# Changing a nanobody against a Corallococcus carrier domain

The target is a carrier domain-containing protein from Corallococcus llansteffanensis, and the sequence used here may be just one domain of it. The binding site is a largely hydrophobic surface of helices and an adjoining loop.

Target sequence: MMRPELRNTVIDEVMKRVRAGMAAPPDDGAELASLGIDSMDIITILTNLEKRAGLDFDRIVGLTPPKTLEDLLTMVEGACA

Starting nanobody: QVQLVESGGGLAQAGGSLRLSCAASGRTSSIIVMAWFRQPPGKEREFVAAGFRADGRTYYADSVKGRFTISRDNAKNTVYLQMNSLKPEDTAVYYCAARLEIGNIFSDANYYWGQGTQVTVSS

On the target, the helices contribute nonpolar residues such as Met40, Ile43, Phe57 and Val61, along with polar Ser39 and acidic Glu50 and Asp58. The loop includes Gly62, Leu63 and Pro65. Numbering runs sequentially along each chain, without an antibody numbering scheme.

All structures and outcomes here come from computation, and none from the bench. Each mutant is built on and compared with the best design so far, called the reference.

## R53E + R57P

R53E + R57P, both in CDR2, gives a large predicted loss. In the reference, the binder's Arg53 only grazes the target's Met40, while Arg57 forms a salt bridge with the target's Glu50 and lies against its Phe57. The mutant has no reliable placement. Proline cannot form that bridge and restricts the backbone, and glutamate adds negative charge near an acidic site, so either change could be responsible.

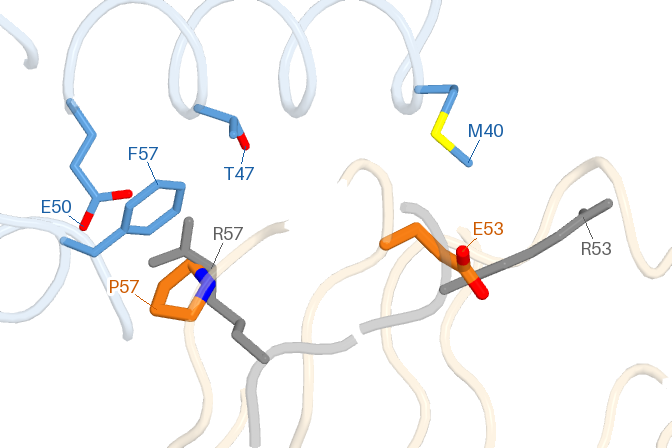
R53E + R57P beside the target's Met40, Glu50 and Phe57, with old side chains in gray, new ones in orange and target residues in blue. In every panel, a dashed line is a polar contact in that particular model; some don't hold up in repeat predictions, and the text doesn't count them.

## G103S

With G103S in CDR3, the design ranks far lower. The binder's Gly103 makes only glancing contact with the target's Val61, Leu63 and Pro65, yet serine leaves the binding mode uncertain. There may be no room for a side chain, or the loop may need a backbone shape that only glycine adopts easily.

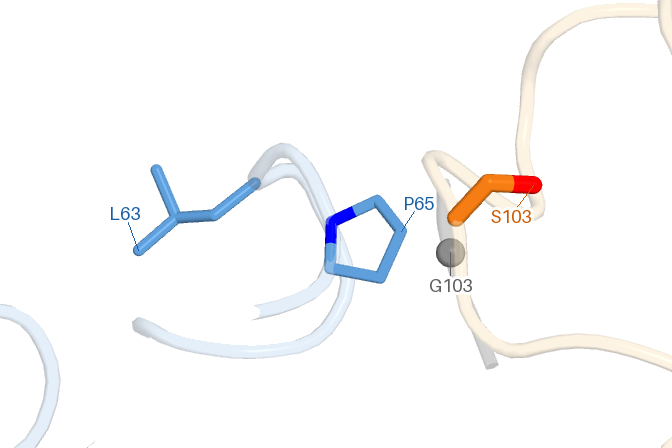
G103S near the target's Leu63 and Pro65.

## F106Y

F106Y in CDR3 leaves predicted binding about the same. Either ring rests on the target's Val61 and Gly62, and the added hydroxyl finds no partner on the target. A close approach of like charges, the binder's Asp55 and the target's Glu50, disappears without evident benefit. The reference keeps phenylalanine.

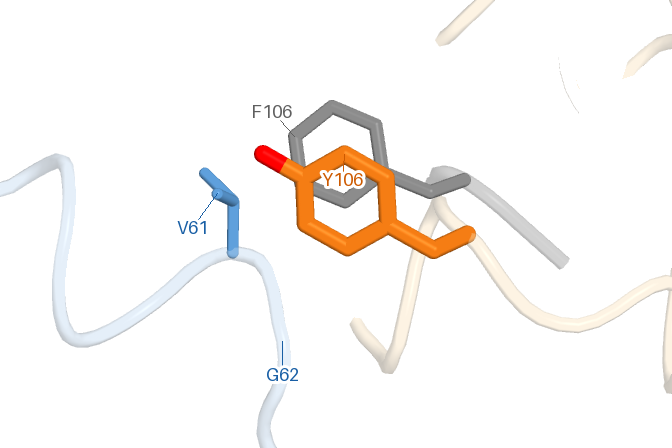
F106Y with the target's Val61 and Gly62.

## L100S + G103V

The CDR3 pair L100S + G103V is predicted to weaken binding sharply. The binder's Leu100 only brushes the target's Ser39 in the reference, and the mutant finds no convincing position. Since even serine fails at binder position 103, the branched valine is the likelier cause, though L100S may contribute.

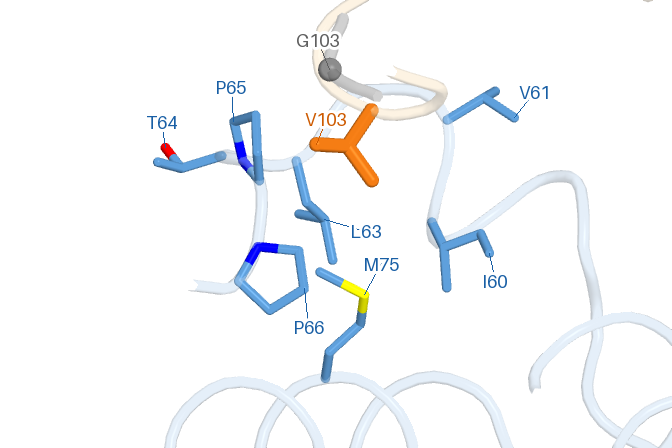
G103V among the target's Ile60, Val61, Leu63 and Pro65.

## Y59K

Y59K in CDR2 is predicted to bind much worse. The binder's Tyr59 hydrogen bonds to the target's Asp58 and presses against both Asp58 and Val61. Lysine might seem a natural partner for aspartate, but no dependable complex emerges. A flexible charged chain apparently cannot replace a ring that covers a surface while holding a polar group in place.

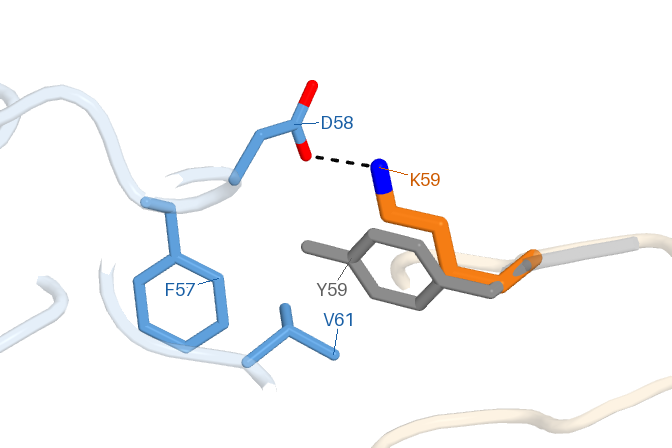
Y59K beside the target's Phe57, Asp58 and Val61.

## F52I

F52I in CDR2 ranks lower. The binder's Phe52 spans the target's Ile43, Phe57 and Val61, whereas the isoleucine mutant cannot be placed with confidence. Both side chains are hydrophobic, so the ring's reach and flat shape probably matter.

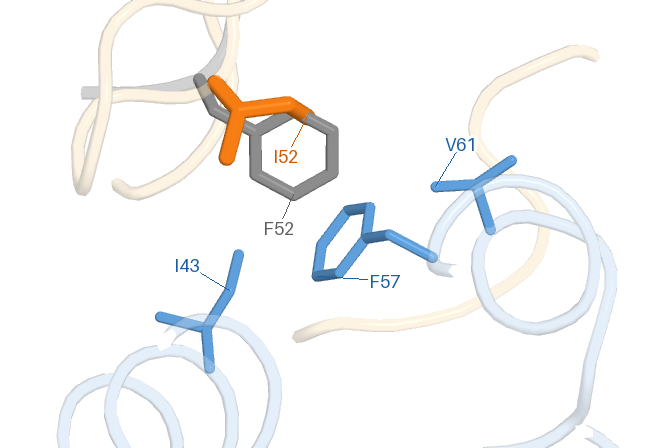
F52I facing the target's Ile43, Phe57 and Val61.

## I102F

I102F in CDR3 brings a predicted gain and becomes the reference. The binder's Ile102 touches the target's Ile43 and Pro65. Phenylalanine gives up Ile43 but keeps Pro65 and reaches Ile42, Leu46, Ile60, Pro66 and Met75, while the backbone hydrogen bond to the target's Ser39 survives. The larger ring seems to fill a hydrophobic pocket that isoleucine only partly occupies.

Nearby, the binder's Asn104 gains a hydrogen bond to the backbone of the target's Gly62. The binder's Asp55 also ceases to sit close to the target's Glu50.

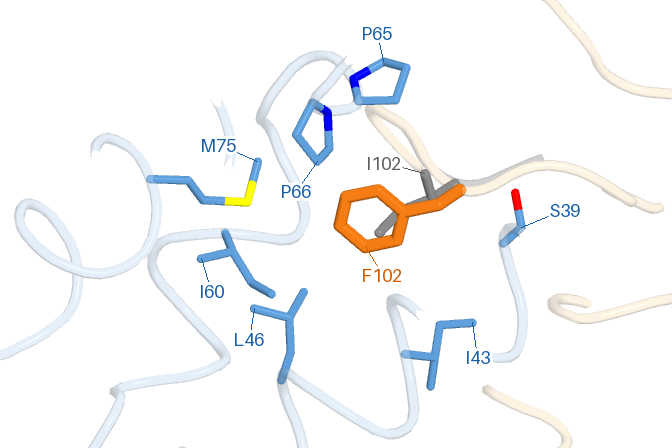
I102F among the target's Ser39, Ile43, Leu46, Ile60, Pro65, Pro66 and Met75.

## R53W + A54F

R53W + A54F in CDR2 is predicted to strengthen binding, and both changes carry forward. The binder's Ala54 scarcely reaches the target's Ile43, but Phe54 settles against Ile43 and Thr47. The binder's Phe102 now touches Ile43 too. Neither arginine nor tryptophan at binder position 53 makes lasting contact. Covering more of the helix with Phe54 is a plausible explanation, but the two changes are not tested separately.

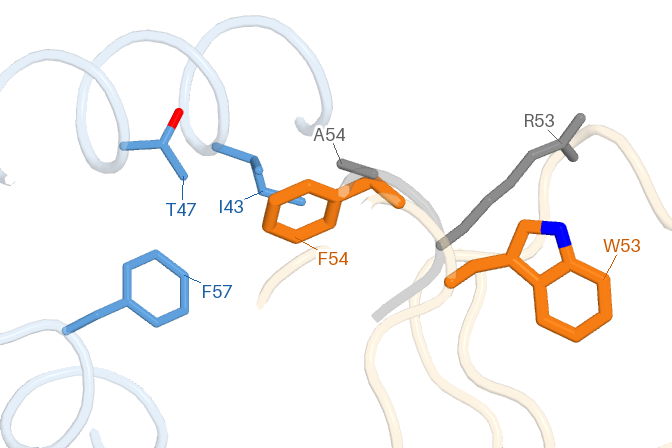
R53W + A54F near the target's Ile43, Thr47 and Phe57.

## F52L + R57I

The outcome for F52L + R57I is a steep predicted loss. It removes the binder's Phe52 ring from the target's Phe57 and Val61, along with the charge that pairs with the target's Glu50. No trustworthy arrangement remains. Leucine may share isoleucine's shortcomings at binder position 52, and the missing salt bridge could add to the damage.

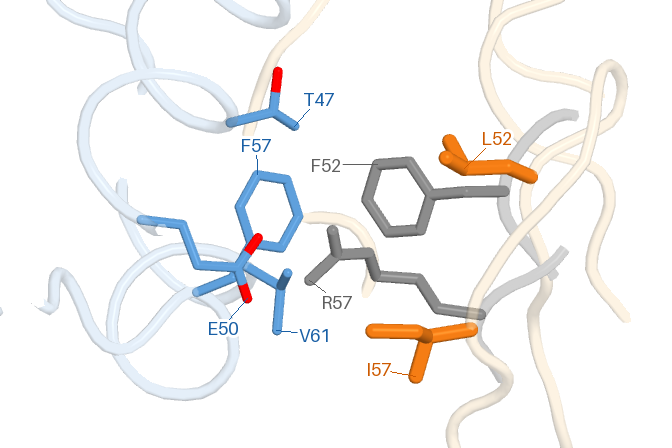
F52L + R57I, overlaid on the reference pose, with the target's Glu50, Phe57 and Val61.

## F52Y + F106Y

F52Y + F106Y ranks higher and takes over as the reference. The binder's Tyr52 still meets the target's Phe57 and Val61, and Tyr106 still meets Val61 and Gly62, so the contacts do not explain the gain. F106Y alone was neutral in an earlier design, which points toward Tyr52 without settling the matter.

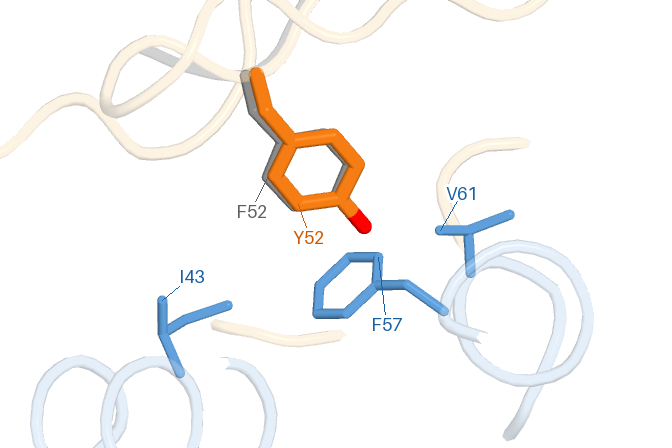
F52Y beside the target's Ile43, Phe57 and Val61.

## F102L + I105F

Combining F102L + I105F in CDR3 is predicted to weaken binding greatly. In the reference, the binder's Phe102 occupies the pocket, while Ile105 leans on the target's Val61 and shares a backbone-to-backbone hydrogen bond with it. The mutant's position is unresolved. Leucine may underfill the pocket, or a ring at binder position 105 may disturb the backbone pairing.

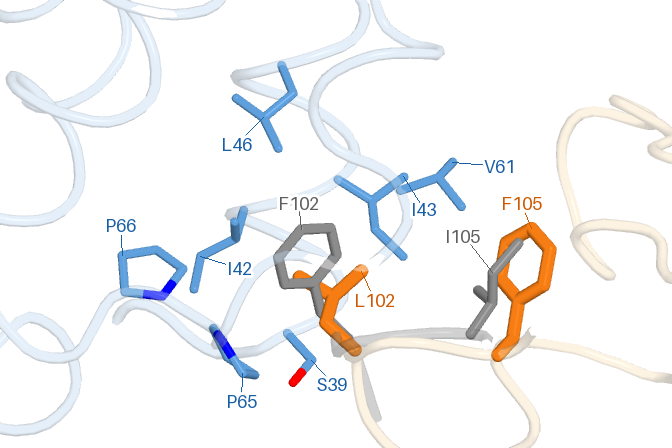
F102L + I105F with the target's Ile42, Ile43, Leu46, Val61 and Pro65.

## Y59F + Y106A

Y59F + Y106A ranks far below the reference and yields no credible complex. Phenylalanine lacks the hydroxyl that the binder's Tyr59 offers the target's Asp58, and alanine removes the ring over the target's Val61 and Gly62. The cost cannot be assigned to either change alone.

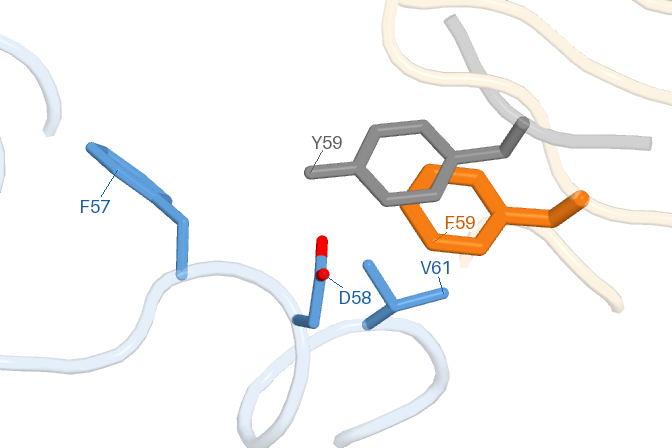
Y59F near the target's Phe57, Asp58 and Val61.

## Y59V

On its own, Y59V causes a large predicted loss, with no well-defined binding mode. Valine cannot hydrogen bond to the target's Asp58 through its side chain and is probably too short to cover Val61 as tyrosine does. Hydrophobic character alone appears insufficient here.

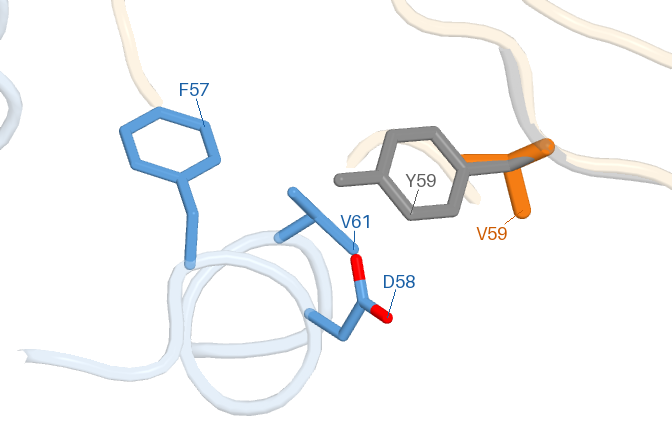
Y59V, overlaid on the reference pose, beside the target's Phe57, Asp58 and Val61.

## Y59N + F102Y

A nanobody carrying Y59N + F102Y is predicted to bind far worse, and its placement is unreliable. Asparagine can donate a hydrogen bond, but lacks tyrosine's reach toward the target's Asp58 and Val61. Tyrosine at binder position 102 would bring a hydroxyl into the nonpolar pocket. Given the other losses at binder position 59, Y59N could account for the result by itself.

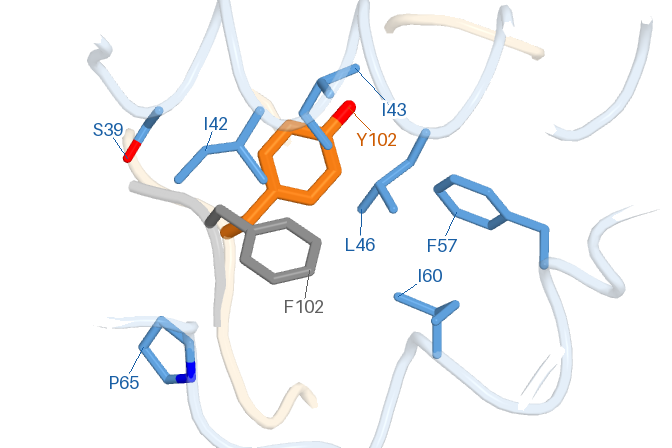
F102Y, overlaid on the reference pose, among the target's Ile42, Ile43, Leu46, Ile60 and Pro65.

## Y52L + Y59L

Y52L + Y59L also ranks much lower. The binder loses both CDR2 rings that flank the target's Val61, plus the hydrogen bond to its Asp58, and no clear pose is found. This fits the earlier losses with aliphatic side chains at each position.

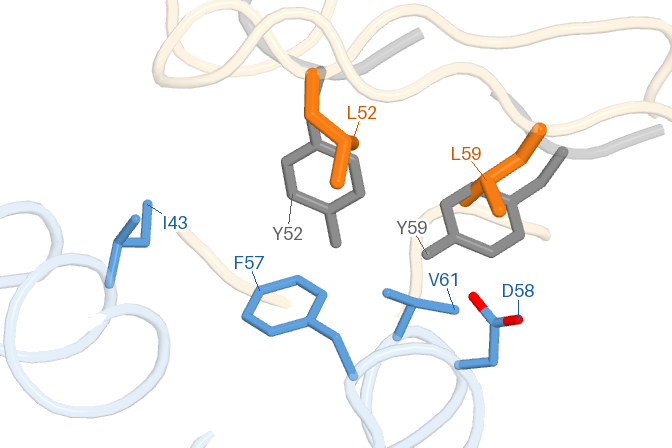
Y52L + Y59L with the target's Ile43, Phe57, Asp58 and Val61.

## E101L + F102M

For E101L + F102M in CDR3, the ranking is essentially unchanged, and the reference stays. Binder position 101 only skims the target's Ser39 with either side chain. The binder's Met102 keeps the backbone hydrogen bond to Ser39 and most of the pocket contacts, though it no longer lies against the target's Ser39 or Ile60. The binder's Ile32 also loses the target's Met40. Long, pliable methionine seems able to line the pocket, at least alongside Leu101.

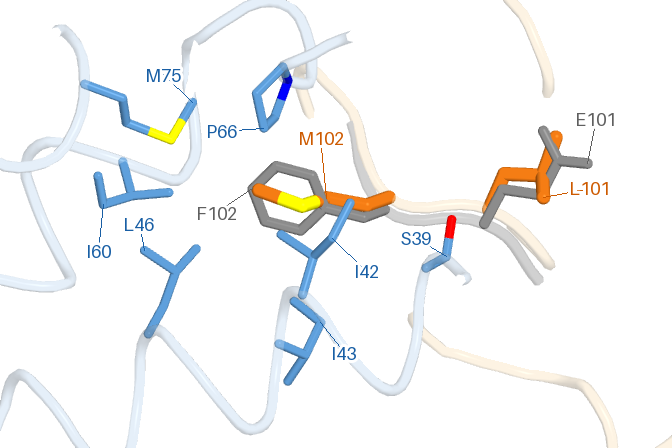
E101L + F102M with the target's Ser39, Ile42, Leu46, Ile60 and Met75.

## R57K + Y59W

R57K + Y59W comes out as a predicted loss. The binder's Lys57 keeps the salt bridge to the target's Glu50 and the contact with its Phe57. The binder's Trp59 still hydrogen bonds to the target's Asp58 and touches Val61, but now lies against Phe57 instead of Asp58.

Elsewhere, the binder's Ile32 loses the target's Met40, Tyr52 loses Val61, and Phe54 trades Thr47 for Met40. The bulkier indole may shift its neighbors, although lysine could play a part.

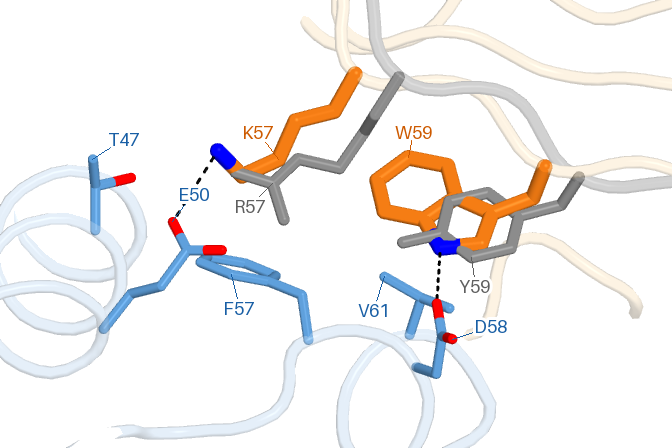
R57K + Y59W beside the target's Glu50, Phe57, Asp58 and Val61.

## The final design

The best design combines F52Y + R53W + A54F + I102F + F106Y. It ranks far higher than the start, and its predicted interface is confident.

Final nanobody: QVQLVESGGGLAQAGGSLRLSCAASGRTSSIIVMAWFRQPPGKEREFVAAGYWFDGRTYYADSVKGRFTISRDNAKNTVYLQMNSLKPEDTAVYYCAARLEFGNIYSDANYYWGQGTQVTVSS

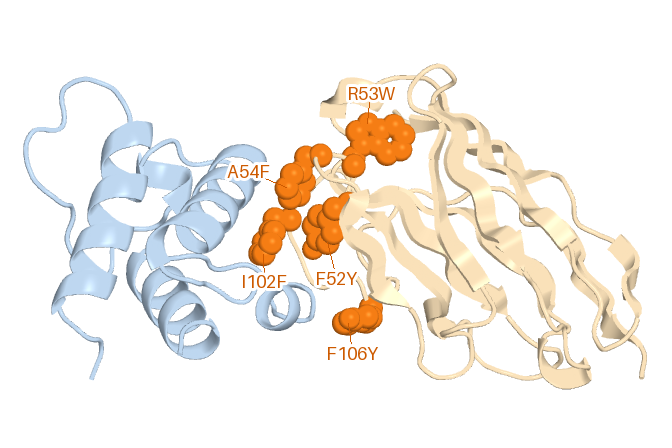
The final complex, with the target in pale blue, the binder in pale orange and side chains that differ from the start as orange spheres.

## What this target wants from a binder

In CDR3, the predictions favor a large nonpolar side chain at position 102, reaching the target's Ile42, Leu46, Pro65 and Met75. Phenylalanine improves on isoleucine, and methionine looks workable. They also favor keeping Gly103, despite its scant contacts. The binder's Asn104 and Ile105 pair their backbones with the target's Leu63 and Val61, and either phenylalanine or tyrosine suits position 106.

In CDR2, they favor aromatic residues at 52 and 54 against the target's hydrophobic helices, Arg57 opposite the target's Glu50, and Tyr59 to combine a ring with a hydrogen bond to the target's Asp58. In CDR1, Ile32 adds nonpolar contact with the target's Met40 and Ile43.

The changes to avoid, as predicted, are adding a side chain at 103, swapping the ring at 52 for an aliphatic group, and replacing Tyr59. Removing the positive charge at 57 looks risky too, though it is only tested alongside other changes.